# Side-chain changes in a minibinder against a Knr4/Smi1-like protein

The target was a Knr4/Smi1-like domain-containing protein from Actinomycetes.

Target sequence: MYMSFMDDLANPLIEQGLVDPRAVQGCSDAEITALMQAQGVTSVPHAYYEFLRFGGRNPYWLTHSGEWDYDWLIEAKDLAREIVEDDNRDFADFEGSFVFQTHQGYMFYYFRPADLMSRDPHFWIYKETRQPEDSGMVFTEWLRELADSLPTAIAVRKRLGIE

Starting binder sequence: DYDLDIKRFKRYLKRVFKGKKAADKLADYFMNMRDADDEKIEEVIKEEVKEYIKNKEKQENFLESFLEVIFYYRPSYKEFKEEQ

Predicted complex (target, then binder):
């Protein structure tokens, strides 16, 4: 039986007790459309769309690093604009991009306009004071790394008293 | 380095708390605590965040993100990561 990437990613985590299956909440098609409209794009990569449908509404079951839930992402491009403009750059180069994660007000991950029609593109990183850079990873490789790191992340949260 | 971190934190905090006043208070609080030990920082931020974030899941997301960034510059976090 051929399983989807998201099933292959999430099922072992659930079986190991690292992820509560009730925490895996997907977006509806209407919610994804609203998110694309909020960020001014007409598409997102197929792998990211599949992630959103599977468990991207509140993705903190996979990682707490960064901010990327649906409610946050509706406004994340405004934060990205503030970062870029405070860096004395013109945000016009990013208007057609889709921001899928931000990091504590200094960095964001995004898909370039040219990559929005791709199935599983490399994502790009904007970090304050740096030139935008290719992450060197396709989106699904990054999801795999998050899943592989989850036991370590849970241990860190326990040490910090966060759960 | 730290000055850049505070500016970055204020952008982030203002959106988490939907207001500049709360963001400035918390940012200034943590600049005054940069030499405090980890337990003191945890105690202070856990109590302060309850005034501004009522949703528990978002509270936990904020705490992990904030403490991860603050502790990045501290030896205890790096030693913990390496021991894993």
């Amino acid at each position: 039986m051929y399983m989807s990437f998201m099933d292959d990613l999430a099922n072992p985590l659930i079986e190991q007790g690292l992820v509560d299956p009730r925490a895996v909440q997907g977006c509806s098609d209407a919610e994804i459309t609203a998110l694309m409209q909020a960020q001014g794009v007409t598409s997102v990569p197929h792998a990211y769309y599949e992630f959103l449908r599977f468990g991207g509404r509140n993705p903190y079951w996979l990682t707490h690093s960064g901010e990327w839930d649906y409610d946050w992402l509706i406004e994340a491009k405004d934060l990205a604009r503030e970062i870029v403009e405070d860096d004395n750059r013109d945000f016009a180069d990013f208007e057609g991009s889709f921001v899928f994660q931000t990091h504590q007000g200094y960095m964001f991950y995004y898909f370039r306009p040219a990559d929005l029609m791709s199935r599983d593109p490399h994502f790009w990183i904007y970090k304050e004071t740096r030139q935008p850079e290719d992450s060197g990873m396709v989106f699904t490789e990054w999801l795999r790394e998050l899943a592989d790191s989850l036991p370590t992340a849970i241990a860190v949260r326990k040490r910090l008293g966060i759960e | 380095d730290y000055d850049l971190d505070i500016k970055r934190f204020k952008r982030y905090l203002k959106r988490v708390f939907k207001g500049k006043k709360a963001a400035d208070k918390l940012a200034d609080y943590f600049m005054n605590m940069r030499d405090a030990d980890d337990e003191k920082i945890e105690e202070v931020i856990k109590e302060e965040v309850k005034e501004y974030i009522k949703n528990k899941e978002k509270q936990e997301n904020f705490l992990e993100s904030f403490l991860e960034v603050i502790f990045y510059y501290r030896p205890s976090y790096k030693e913990f990561k390496e021991e894993q």

Every structure and outcome described here was computed, and none rests on a binding measurement.

## The end of helix 1 and the adjoining loop

The first design combined R15E/K21V/M33Q/F80E. In the starting binder, Arg15 lay against target Trp72 and Leu79 and formed a salt bridge with target Glu82, while Phe80 rested on target Val156 and Arg159. Binder Lys21 and Met33 had no stable partners. Predicted affinity was lower, and the complex could not be modelled reliably. A carboxylate at position 15 may have repelled target Glu82, although the other changes could also have been responsible.

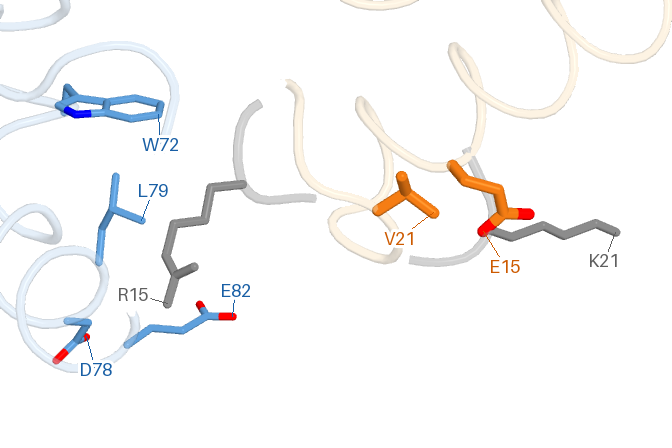
R15E and K21V laid onto the earlier pose, with old side chains in gray, new ones in orange, and target Trp72, Asp78, Leu79 and Glu82 in blue. Throughout, dashed lines are the polar contacts of just the one model drawn; the description keeps to bonds found in a majority of the models.

R15L/K18Y replaced the same arginine together with binder Lys18, which paired with target Glu75. This also lowered predicted affinity, leaving the starting design as the incumbent. No dependable pose emerged, but neither new side chain could form a salt bridge, a plausible cost on so acidic a surface.

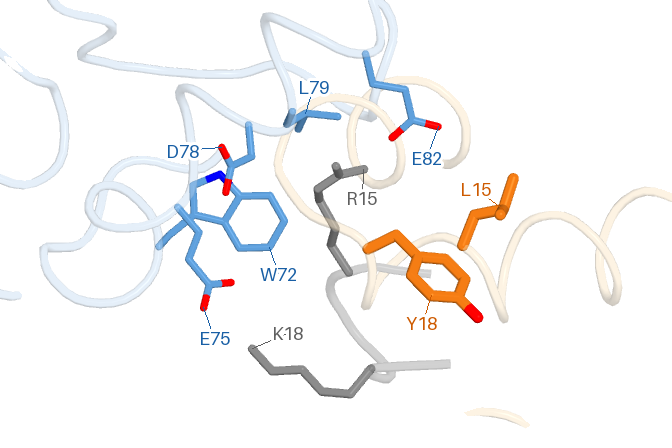
R15L and K18Y superimposed on the earlier pose, beside target Trp72, Glu75, Leu79 and Glu82.

## The middle of helix 4

K14G/E60S/E64V/S65N altered both helix 1 and helix 4. Binder Lys14 had paired with target Glu82, and binder Glu60 had touched target Ile162 near the like-charged Glu163. Binder Glu64 had hydrogen-bonded to target His64 and contacted target Arg157 and Ile162, while binder Ser65 had hydrogen-bonded to target Gln104. The design fell below the incumbent in predicted affinity. Its placement was uncertain, so the loss of polar contacts was only a possible explanation.

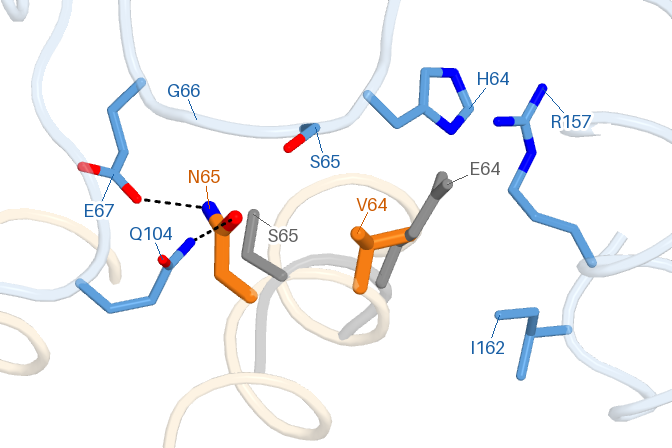
E64V and S65N among target residues including His64, Gln104, Arg157 and Ile162.

The single change E68L replaced a binder glutamate that had no persistent contact with the target. Predicted affinity was higher, and the design became the incumbent. Leu68 settled against target Leu160, while binder Phe80 parted from target Val156 and Arg159. The benefit may have come from the new hydrophobic contact, from removing an unpaired negative charge near an acidic protein, or from both.

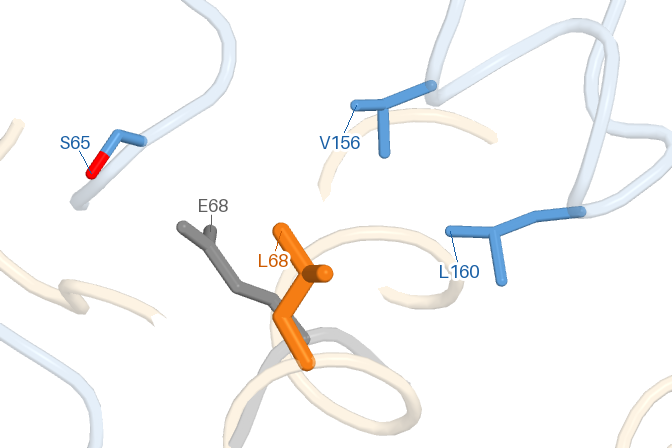
E68L with target Ser65, Val156 and Leu160.

S65I exchanged the small binder serine that touched and hydrogen-bonded to target Gln104. The result was a lower predicted affinity, with no trustworthy model of the complex. Isoleucine is branched and lacks a hydroxyl, so it probably gave up the side-chain hydrogen bond and may have crowded the site.

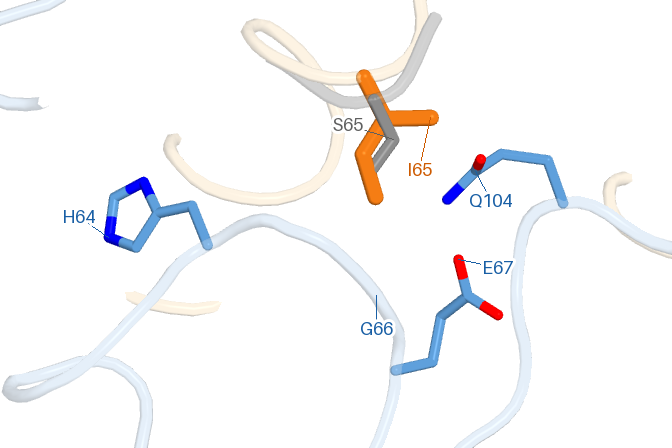
S65I beside target His64, Gly66, Glu67 and Gln104.

## Around target Trp72

In L4N/F9Y/V16Y/E83M, the main contact affected was that of binder Val16 with target Trp72. Binder Leu4 and Phe9 only grazed target Glu128 and Gln104, respectively, and binder Glu83 had no regular partner. Predicted affinity was much lower, and the binding mode was unresolved. Tyrosine may have been too bulky for the place valine occupied, but that change was never tested alone.

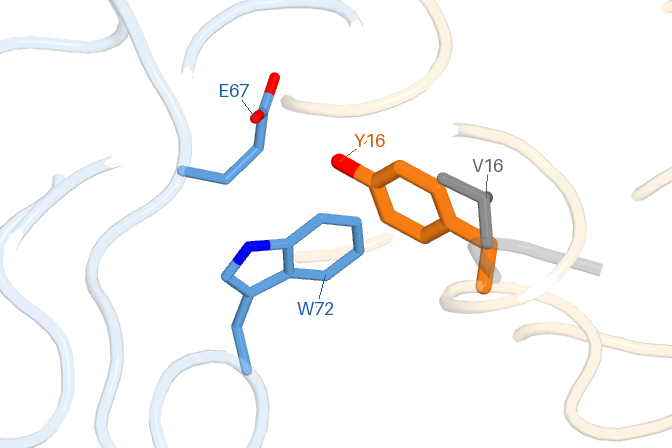
V16Y next to target Glu67 and Trp72.

R15H/E57D shortened two binder side chains: Arg15, which met target Trp72, Leu79 and Glu82, and Glu57, which by then only brushed target Asn58. With a higher predicted affinity, this design took over as the incumbent, retaining E68L. His15 lay against target Trp72, Asp78 and Leu79 and hydrogen-bonded to target Glu82. Asp57 hydrogen-bonded to target Asn58 and touched target Tyr60. Binder Asn55, Lys58 and Lys81 also gained contacts, with target Asn58, Tyr60 and Leu160, respectively. Like arginine, and unlike glutamate or leucine, histidine offers both a flat face and a hydrogen-bond donor, which may have suited this site. Either change could have supplied the gain.

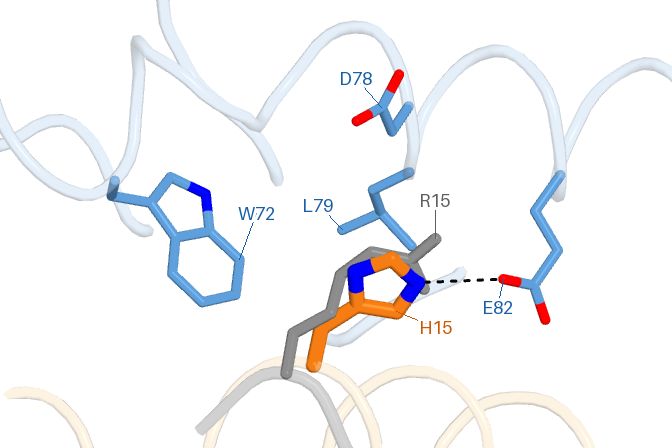
R15H surrounded by target Trp72, Asp78, Leu79 and Glu82.

## Helix 4 against the target's loops and C-terminus

The next design carried K46R/N61F/L63F/E82A. Binder Lys46 had hydrogen-bonded to the backbone of target Gly161, and binder Asn61 to that of target His64 and Gly66 while touching Tyr60. Binder Leu63 had rested on target Ile162, and binder Glu82 had skimmed target Arg159. Predicted affinity was essentially unchanged, so the incumbent stayed. Phe61 spread across target Tyr60, His64, Gly66 and Glu67, and Phe63 remained on target Ile162, but Arg46 and Ala82 found no partners. Some contacts with target Asn58 and Tyr60 disappeared elsewhere, so gains and losses may have cancelled.

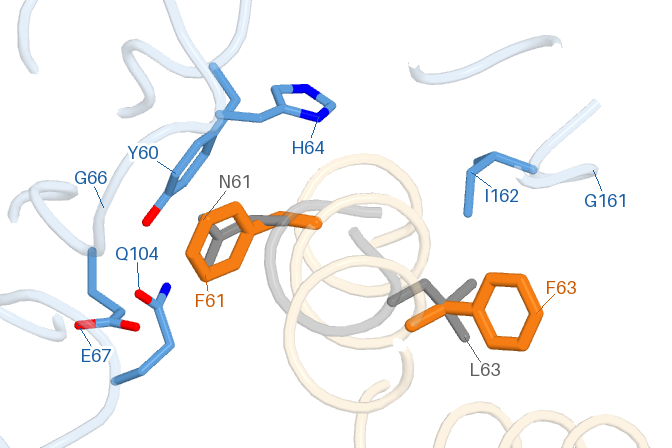
N61F and L63F with target residues including Tyr60, His64, Gly66, Glu67 and Ile162.

F9L/I53V/D57G/E64N replaced binder Asp57, which contacted target Asn58 and Tyr60, and binder Glu64, which hydrogen-bonded to target His64 and now formed a salt bridge with target Arg157. Binder Phe9 and Ile53 made no lasting contacts. A large drop in predicted affinity followed. Gly57 no longer engaged the target, Asn64 kept only target Ile162, and binder Glu60, Leu63 and Leu68 lost their packing near the target's C-terminus. Helix 4 appeared to have loosened at several points.

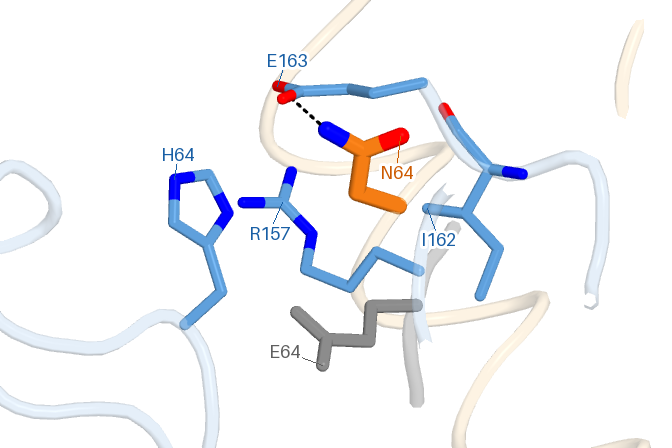
E64N near target His64, Arg157, Ile162 and Glu163.

D57G was then made alone, removing the binder side chain that met target Asn58 and Tyr60. Predicted affinity was again far below the incumbent's, so this change could have been enough to explain the preceding result. No reliable structure was obtained. Besides giving up contacts, the flexible glycine may have destabilized the beginning of helix 4.

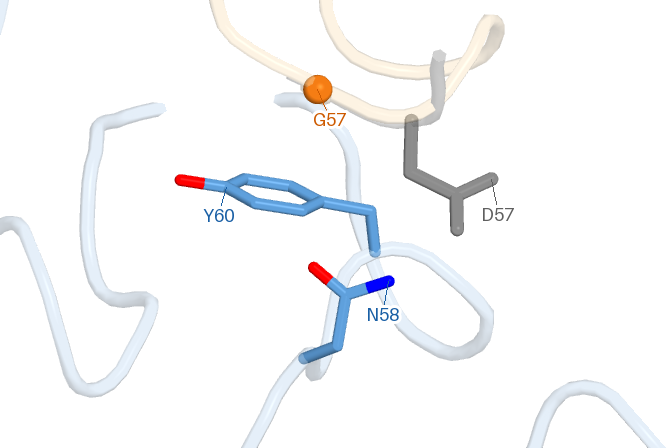
D57G overlaid on the earlier pose, with target Asn58 and Tyr60.

## The flanks of helices 1 and 4

R8Y/E60S changed binder Arg8, which lay on target Tyr106 and held target Glu128 through a salt bridge and a backbone hydrogen bond, and binder Glu60, which touched target Ile162. The pair gave a much lower predicted affinity and could not be placed with confidence. Tyrosine cannot reproduce arginine's charge pairing, making R8Y the likelier cause, although E60S had also appeared in an earlier unfavorable design.

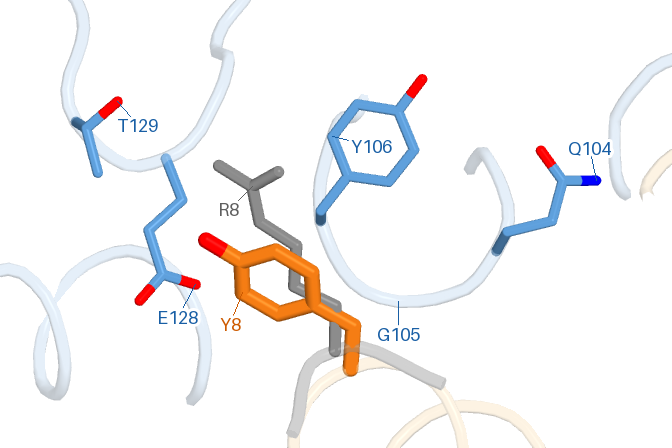
R8Y alongside target Gln104, Gly105, Tyr106, Glu128 and Thr129.

L4A/K46R/K58A/E82A truncated binder Lys58, which ran along target Tyr60 and Trp72 and paired with target Asp69. Binder Lys46 had bonded to target Gly161, while binder Leu4 and Glu82 had made only glancing contacts. Relative to the incumbent, predicted affinity was far lower. Ala58 retained only target Tyr60, the other new residues had no stable contacts, and binder Leu63 and Lys81 lost their packing. Because K46R and E82A had occurred in a neutral design, suspicion fell mainly on K58A, though L4A could not be excluded.

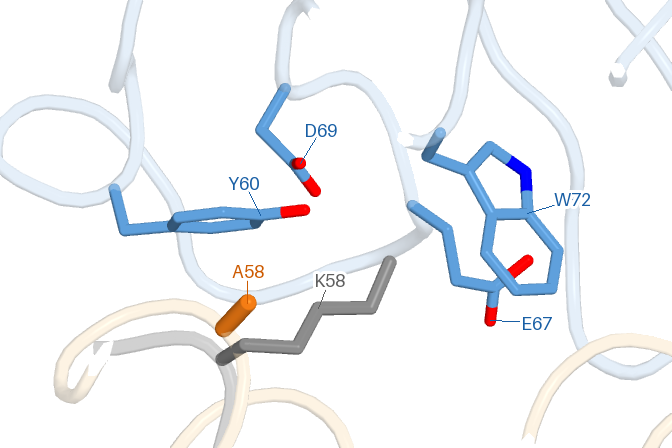
K58A with target Tyr60, Glu67, Asp69 and Trp72.

L4N/D57L/E64Y/F71W revisited binder Leu4, at the edge of target Glu128 and Thr129, and the two binder carboxylates that engaged target Asn58, His64 and Arg157. It also enlarged binder Phe71, which lay on target Leu160. Predicted affinity fell steeply, and no convincing pose was found. Replacing both acids with uncharged side chains plausibly broke their polar contacts, but the individual effects could not be separated.

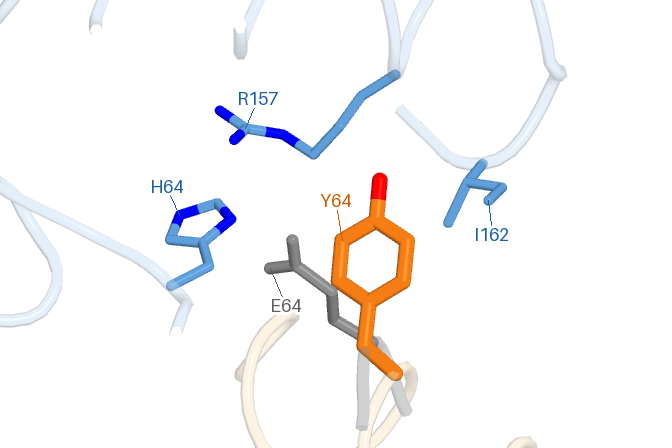
E64Y beside target His64, Arg157 and Ile162.

In L4R/N61F/F66L/L68N, the binder residues replaced were the marginally engaged Leu4, Asn61 on target Tyr60, His64 and Gly66, Phe66 with no consistent contact, and Leu68 on target Leu160. Predicted affinity rose, and all four changes passed into the incumbent. Arg4 lay against target Glu128 and Thr129, Phe61 again covered target Tyr60, His64, Gly66 and Glu67, and Asn68 hydrogen-bonded to target Gln104. Leu66 stayed out of contact. Binder Tyr12 and Phe62 gained interactions with target Glu67, whereas binder Asp57 lost its hydrogen bond and its contact with target Tyr60, and binder Glu60 left target Ile162.

N61F had earlier belonged to a neutral design, so it could not simply be credited. Both leucine and asparagine at position 68 had now featured in gains, suggesting that shedding the charge there mattered more than hydrophobicity.

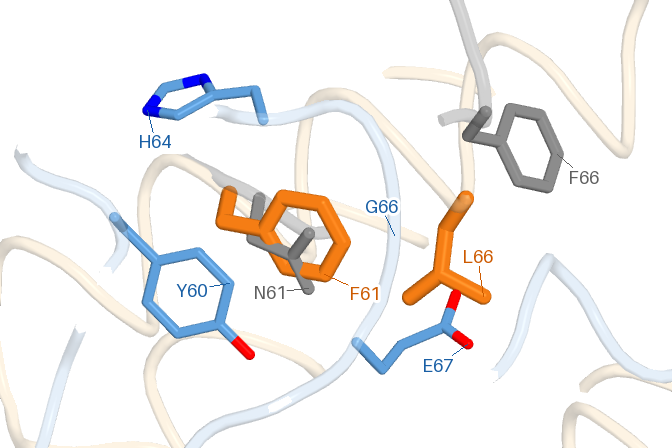
N61F and F66L with target Tyr60, His64, Gly66 and Glu67.

## Helix 1 and the supporting helices

K7R/F30I/M31I/E83R changed binder Lys7, which touched target Asp86, and three binder residues in helices 2 and 5 that lacked regular target contacts. Predicted affinity was higher, and the changes were kept. None of the new side chains engaged the target consistently, so the contacts did not explain the gain. Altered packing within the binder or a more positive net charge may have contributed.

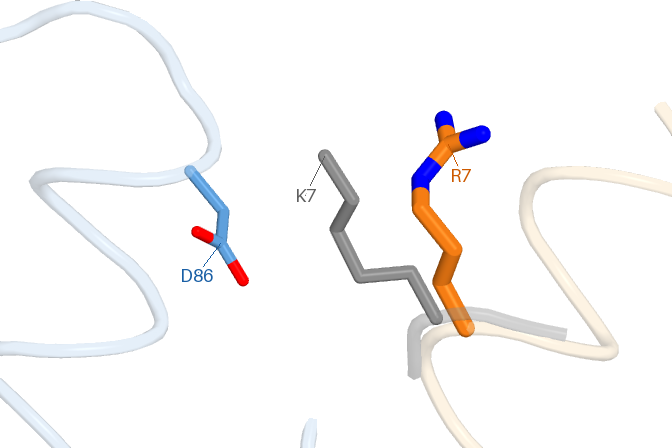
K7R with target Asp86.

## The interface as a whole

This last design was the best overall, with a predicted affinity far higher than that of the start. It carried L4R/K7R/R15H/F30I/M31I/E57D/N61F/F66L/E68N/E83R, and its interface was modelled with confidence.

Final binder sequence: DYDRDIRRFKRYLKHVFKGKKAADKLADYIINMRDADDEKIEEVIKEEVKEYIKNKDKQEFFLESLLNVIFYYRPSYKEFKERQ

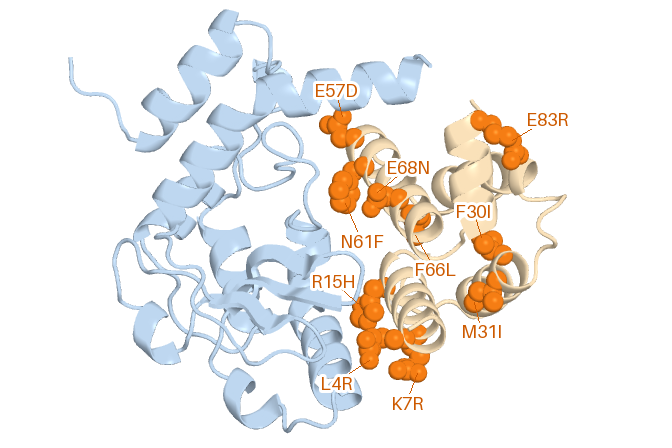
The final complex, with the target in pale blue, the binder in pale orange and side chains that differ from the start as orange spheres.

The predictions favored a binder that met this acidic target with positive charges and hydrogen-bond donors, carried mainly on helices 1 and 4. On helix 1, Arg8 paired with target Glu128 and Arg11 with target Asp86 and Glu128, while Lys18 in the following loop reached target Glu75. Binder Tyr12, His15 and the compact Val16 gathered around target Trp72, with the first two also hydrogen-bonding to target Glu67 and Glu82.

On helix 4, the favored arrangement placed a long, positive Lys58 by target Asp69 and Asp71, aromatic Phe61 and Phe62 over target Tyr60, Glu67 and Trp72, and Glu64 by target His64 and Arg157. Small, neutral, polar side chains at binder positions 65 and 68 bonded to target Gln104, with binder Val69 packed alongside. Aspartate was retained at position 57, although it was not among the final contacts.

The predictions argued most directly against glycine at binder position 57, isoleucine at 65 and glutamate at 68. With less certainty, because the changes came in groups, they also disfavored removing binder Arg8, Lys58 or Glu64, placing glutamate or leucine at 15, and enlarging Val16 to tyrosine.